# Reshaping an antibody against tail assembly chaperone E/41/14-like protein

The starting design is an antibody Fv whose VH loops lie across strands and loops of its target, a tail assembly chaperone E/41/14-like protein from Enterobacterales. All structures and outcomes here are computed rather than measured, so real binding may differ.

Target: MSEQNENIVILEEPIKRGDTLITQIEIIKPNAGHLRGIGLAALANADVDALTVILPRITVPNLTTQDCKSLHLPDLIAMAGKVIGFLSPKSEQ

Starting design: VH: EVKLEESGGGLVQPGGSMKLSCVASGFTVKYIRMNWVRQSPEKGLDWVAEIIFTRNGDVTHYAESVKGRFTISRDDSKNSVYLQMNNLRPEDTGIYYCTPLHPKLDYWGQGTLVTVSA VL: DVVMTQTPLSLPVSLGDQASISCRSSQSLQRFFGINDLHWFLQKPGQSPKLLIYKASKLASGVPERFSGSGSGTDFTLKISRVEAEDLGVYFCSQSKYYPYTFGGGTKLEIK

Co-folded model of the target and the binder:
Amino acid sequence: MSEQNENIVILEEPIKRGDTLITQIEIIKPNAGHLRGIGLAALANADVDALTVILPRITVPNLTTQDCKSLHLPDLIAMAGKVIGFLSPKSEQ
Amino acid sequence: EVKLEESGGGLVQPGGSMKLSCVASGFTVKYIRMNWVRQSPEKGLDWVAEIIFTRNGDVTHYAESVKGRFTISRDDSKNSVYLQMNNLRPEDTGIYYCTPLHPKLDYWGQGTLVTVSA
Amino acid sequence: DVVMTQTPLSLPVSLGDQASISCRSSQSLQRFFGINDLHWFLQKPGQSPKLLIYKASKLASGVPERFSGSGSGTDFTLKISRVEAEDLGVYFCSQSKYYPYTFGGGTKLEIK
């Protein structure tokens, strides 16, 4: 029995881009390049400014900065959880 | 204006194969998790499969009863979702629906009937 | 698999009655912040299922306020305060927390 996919967030509130609707966002495991200019402590604490900078870099389809600012809060929290999970060495075996 | 239209059902003998199609109009399916759900008098509503786009290929999940026999796929150029069904069994009989299964996109087609009978 | 058990299987009513339908899951459907991945559908004869309530208690678009949902964890209830003719059909609960997604067996709301 398993829950949702590890790297996928199913949005409660769809994002609309013209005729395109988005209900699923893939979160790419960040590398050092994705983290450039971002405080790791801020990101680990789910700082909204830090999340707004990193999410456009690591989402598929890519979220814009405006998308991030307008995210339904439960959806932002779900994405933050995925990002923070990637930063934790405790997820190792 | 939003429409999902399932097709491809019919009568088939046990062990046979069939491919269902679902064409979407009025919205695009690429970034929407899409599902097949079937319904029969004996089993009621029964989730079958889902497909999710990722950049490394689609991620799919299946009900245990259909794993290894059914394959869900998507053709973005035709805005369509498919269900390839192999080694069909009488318990696969039912009306098959294509749906996002999402509260804000409560879209269902009319369904397509699959009858598996000797 | 998460087993979804609905009671009753058949619910005969007179128009204007209150109706109450129960759904019990074999595993907790509750996530963080008290959110429950439990949903209710109505299927009228000859039609596809239509969402009524999502996340246990939220009304879907266009659903009359006489419908309500409650419960958490493993025990959930759908209530109709005053049954109208358009409410007749089969009601299903479903869960979306665990793969495979599963549905209850249905409750037929019908005229006495």

Numbering runs sequentially along each chain, and binder residues are marked VH or VL. VH Y31 rests on target T20, I22 and P61, pairing its backbone with target T23 and Q24. VH H102, K104 and L105 gather around target P14, while VL reaches the target's N-terminus and I77.

## VH I32->V

Is binding lost with VH I32->V? Yes, predicted binding declines. The isoleucine leans on target L21, and valine is a carbon shorter. That may loosen the fit, but the variant cannot be placed reliably enough to tell.

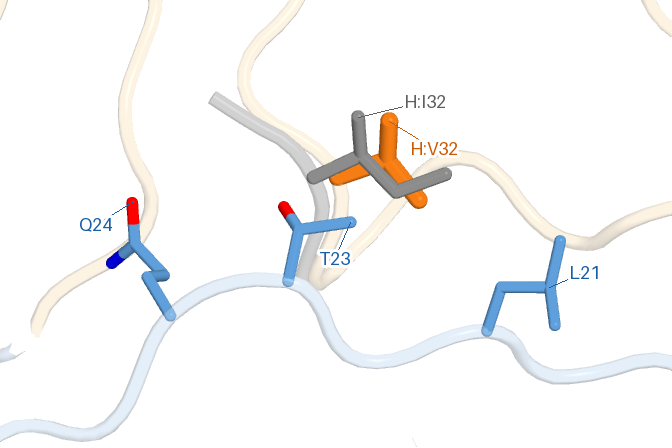
VH I32->V near target L21, T23 and Q24, with the old side chain gray, the new one orange and the target's residues blue. These views use one predicted model apiece and draw its polar contacts as dashes; the description keeps to bonds found in a majority of the models.

## VH F27->K

Would VH F27->K improve the design? Yes, an improvement is predicted, and this becomes the working design. Phenylalanine only grazes target D19 and L21. Lysine lies against both and hydrogen-bonds to the target G18 backbone, and its charge plausibly suits the nearby aspartate. VH T28 also gains backbone pairing with target D19 and L21, although VL loses some hold on the target's N-terminus.

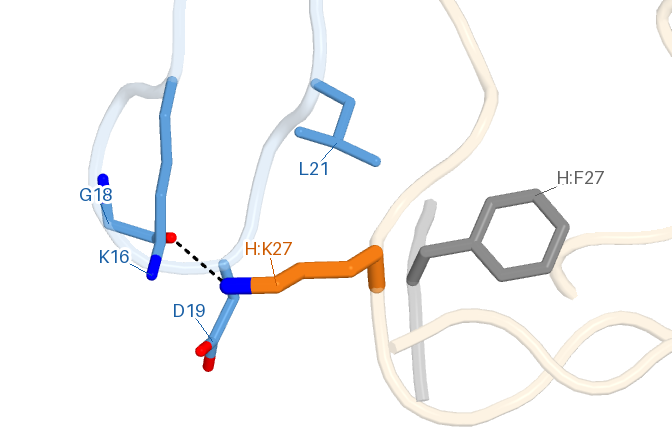
VH F27->K beside target K16, G18, D19 and L21.

## VH K30->N + VL Y54->K

How would the binder fare with VH K30->N + VL Y54->K? Likely worse than the working design. VH position 30 stays marginal near target Q24, and VL position 54 loses its faint touch on target E12. VL R31 gains a salt bridge to that glutamate, so the contacts do not readily explain the decline.

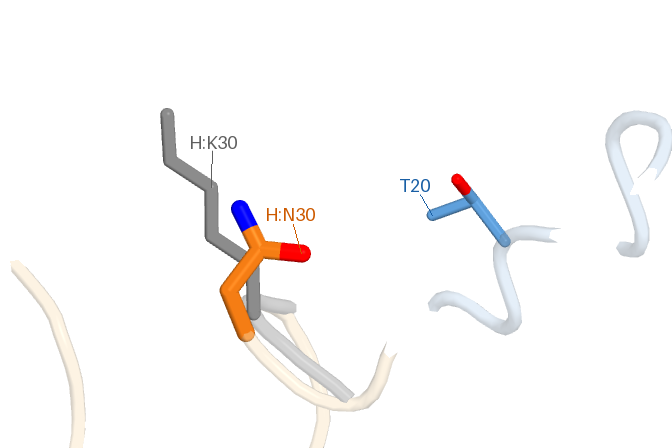
VH K30->N near target T20.

## VH I32->G + VH R55->S

What does VH I32->G + VH R55->S do to target engagement? It is predicted to weaken it. Glycine and serine hydrogen-bond to target Q24 and E26 but give up nonpolar contact with target L21 and I28. VH K27 also lets go of target G18 and D19. The new polar bonds seemingly cannot repay these losses.

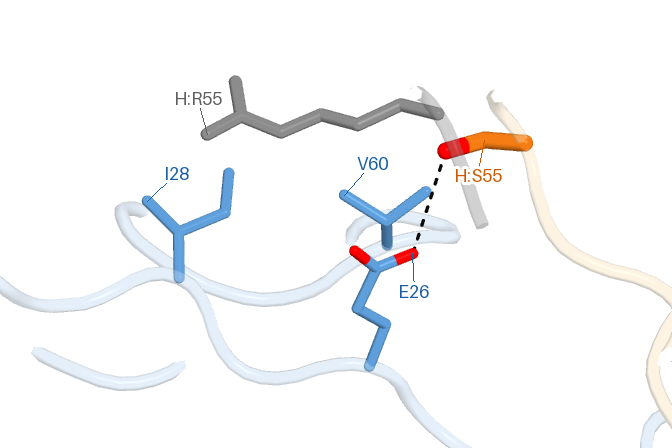
VH R55->S beside target E26, I28 and V60.

## VH I32->V + VL Y99->L

Is VH I32->V + VL Y99->L better, worse or equivalent? It gives a better predicted binder, and both replacements are kept. Valine nestles against target L21 and T23. Leucine meets target E3, whereas tyrosine had only skimmed target S2 and N5. Valine alone hurt earlier, so the difference may come from the leucine, the VH K27 background or their combination.

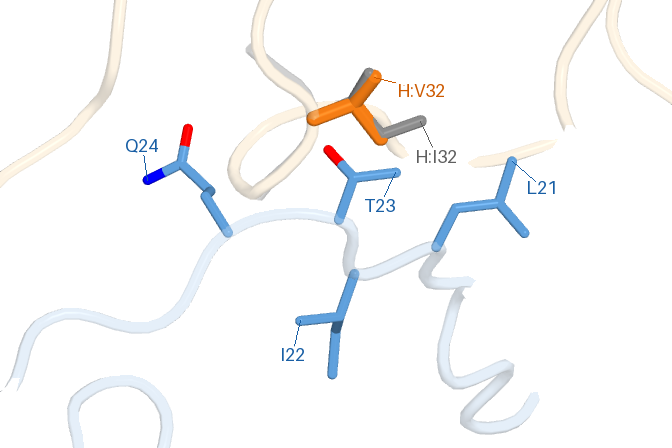
VH I32->V alongside target L21, I22, T23 and Q24.

## VH I52->N + VL I35->R

Does VH I52->N + VL I35->R tend to improve or spoil binding? It improves predicted binding, and both join the working design. Asparagine keeps the contacts with target I8 and Q24. Arginine turns a glancing contact with target E12 into a salt bridge and reaches target P74. Charge pairing is a plausible cause, though this step does not isolate it.

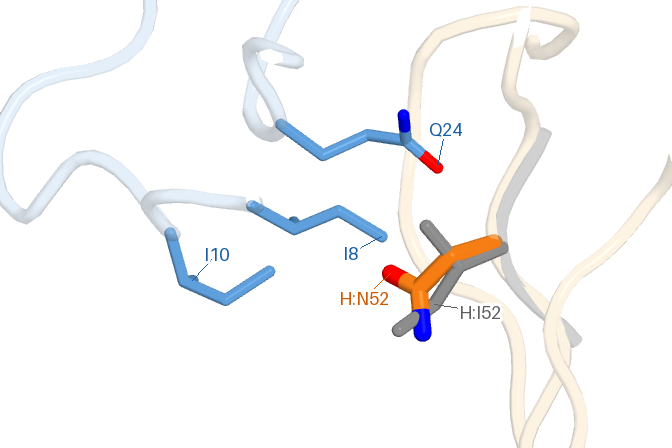
VH I52->N near target I8, I10 and Q24.

## VH R55->Y

Does VH R55->Y cost any binding? Yes, modelled binding falls. The backbone hydrogen bond to target E26 survives, but contact with target I28 and V60 disappears. Arginine's long, flexible chain probably reaches this nonpolar patch more easily than a rigid ring does.

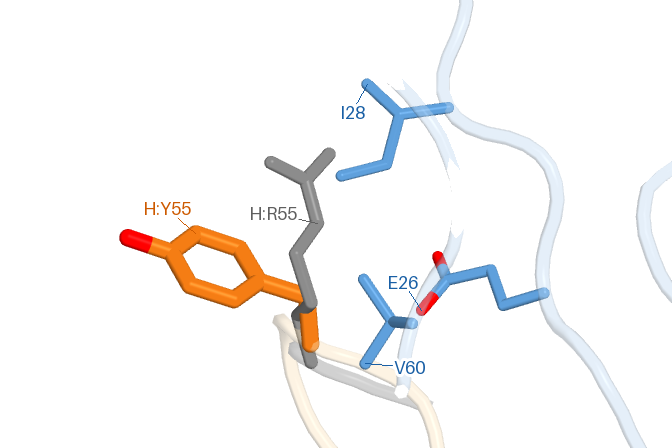
VH R55->Y beside target E26, I28 and V60.

## VL Y98->E

Would switching to VL Y98->E help? No, the prediction is a lateral move, so tyrosine stays. Its contact with target M1 vanishes, while VH H61 settles against target N5. The very tip of the target appears to contribute little.

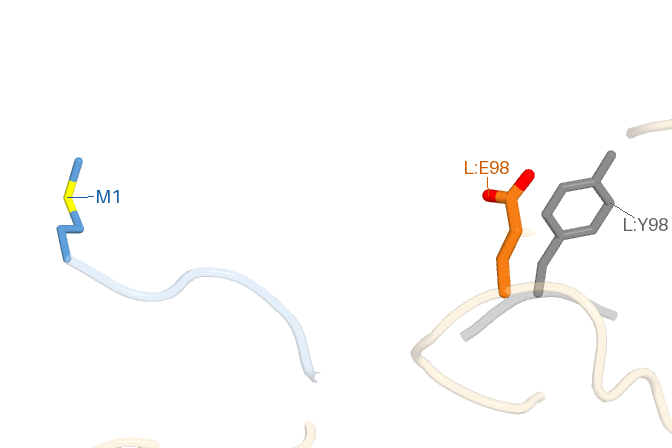
VL Y98->E near target M1.

## VH Y31->D + VH N52->R

Were the binder to carry VH Y31->D + VH N52->R, how would it fare? Far worse, by prediction, with no dependable bound arrangement. Aspartate removes the ring covering target T20, I22 and P61, and arginine adds bulk and charge at a position facing target I8. Either could be responsible.

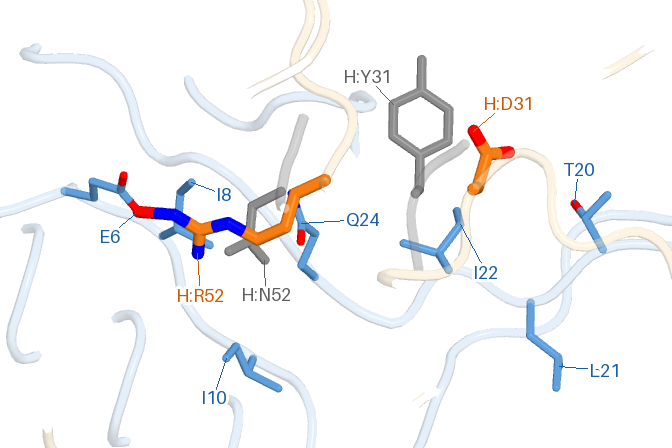
VH Y31->D + VH N52->R with target residues including I8, T20, I22 and Q24.

## VH K104->V + VL K55->Y

What follows for engagement from VH K104->V + VL K55->Y? It is expected to be much weaker. Valine still touches target P14 and tyrosine target E12, but the lysines' salt bridges to target E13 and E12 are gone. VL R35 also leaves target P74. This acidic loop seems to need positive partners.

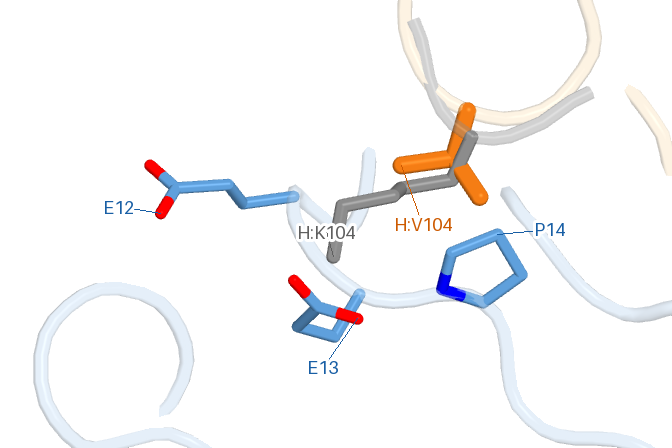
VH K104->V beside target E12, E13 and P14.

## VH Y31->H + VH L105->Y

Does VH Y31->H + VH L105->Y make a better, worse or equivalent binder? A far worse one, as modelled. Histidine preserves the backbone pairing but loses target T20. Tyrosine keeps target L21 but loses the leucine's contacts with target P14 and T23. VH T28 also stops pairing with target L21, suggesting a wider disturbance along the strand.

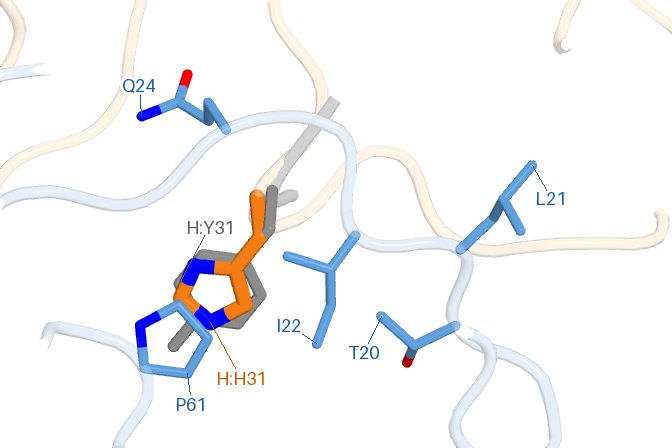
VH Y31->H with target residues including T20, I22 and P61.

## VH T28->S

Is VH T28->S likely to help or harm binding? It seems to do neither in the prediction, and threonine stays. Serine retains the backbone bonds to target D19 and L21 and the contact with target T20, so the methyl group looks dispensable.

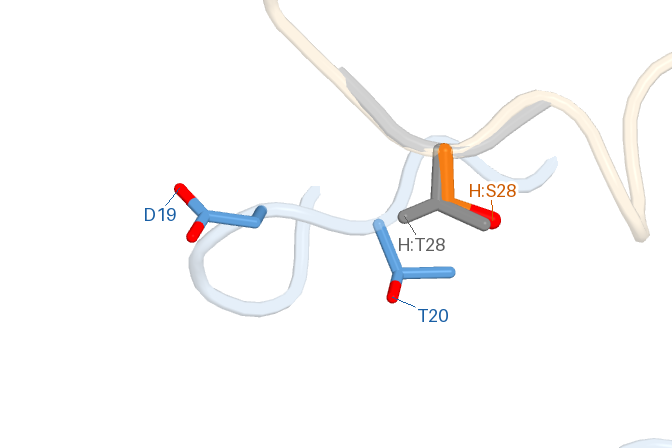
VH T28->S beside target D19 and T20.

## VH N52->F + VL R35->F

Is binding lost with VH N52->F + VL R35->F? Yes, computed binding drops sharply. VH F52 still meets target I8 and Q24, but VL F35 abandons target E12 and P74, and several VH contacts slip. The missing salt bridge is a likely contributor, though crowding by the VH ring may matter too.

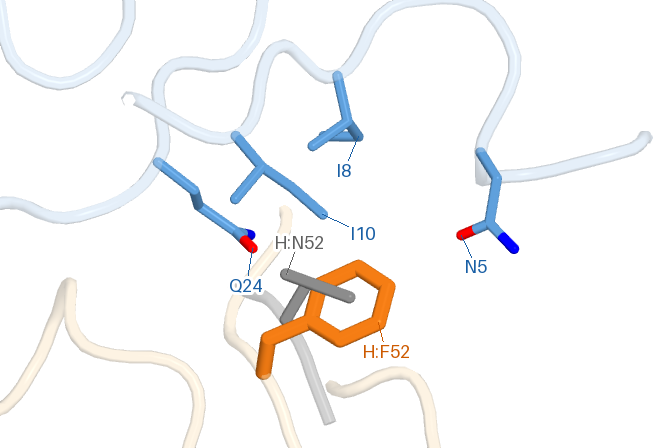
VH N52->F near target N5, I8, I10 and Q24.

## VH V59->Y

Would VH V59->Y improve on the working design? No, it is predicted to be about level, so valine remains. Tyrosine keeps target I8 and trades target E6 for N5, suggesting room for a larger side chain but no reward.

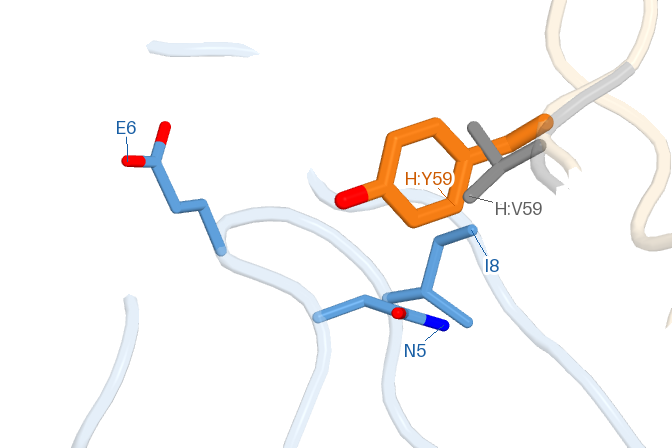
VH V59->Y beside target N5, E6 and I8.

## VH K27->F + VH T54->S

How would VH K27->F + VH T54->S compare with the working design? Likely on par, and neither is adopted. Phenylalanine keeps target L21 but loses target G18 and D19, and the VH T28 backbone pairing goes. Serine trades threonine's packing against target I8 and E26 for a hydrogen bond to the latter. That bond, and a new one from VH T28 to target L21, may offset the losses.

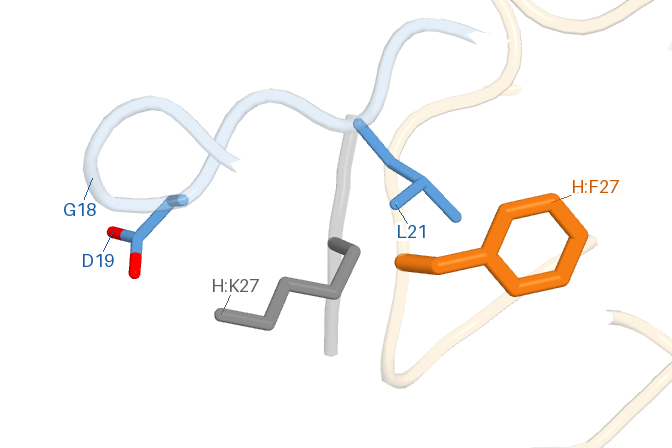
VH K27->F near target G18, D19 and L21.

## VH F27->K + VH I32->V + VH I52->N + VL I35->R + VL Y99->L

The best design overall carries these replacements. It is predicted to bind far better than the start, with a confidently modelled interface.

Final design: VH: EVKLEESGGGLVQPGGSMKLSCVASGKTVKYVRMNWVRQSPEKGLDWVAEINFTRNGDVTHYAESVKGRFTISRDDSKNSVYLQMNNLRPEDTGIYYCTPLHPKLDYWGQGTLVTVSA VL: DVVMTQTPLSLPVSLGDQASISCRSSQSLQRFFGRNDLHWFLQKPGQSPKLLIYKASKLASGVPERFSGSGSGTDFTLKISRVEAEDLGVYFCSQSKYLPYTFGGGTKLEIK

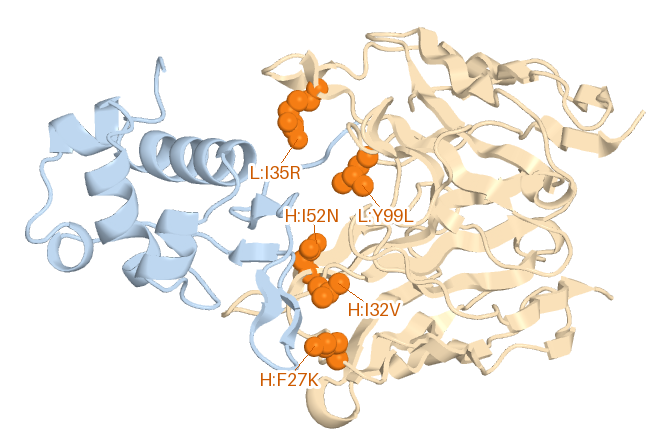
The final complex, with the target pale blue, the binder pale orange and side chains that differ from the start as orange spheres.

## What this target wants

The predictions favor positive side chains facing target E12 and E13, supplied by VL R35, VL K55 and VH K104. Along target G18 to Q24, they favor backbone pairing through VH T28 and Y31, supported by that tyrosine's ring, aliphatic VH V32 and L105, and lysine at VH position 27, whose advantage may depend on its neighbours. The long arginine at VH position 55 suits target I28 and V60.

VH positions 28 and 59 and VL position 98 tolerate the replacements tried. The predictions argue against neutralizing the salt bridges, trading nonpolar contact at VH positions 32 and 55 for tiny side chains, or replacing VH Y31 and L105, although these warnings come from paired replacements whose individual effects remain uncertain.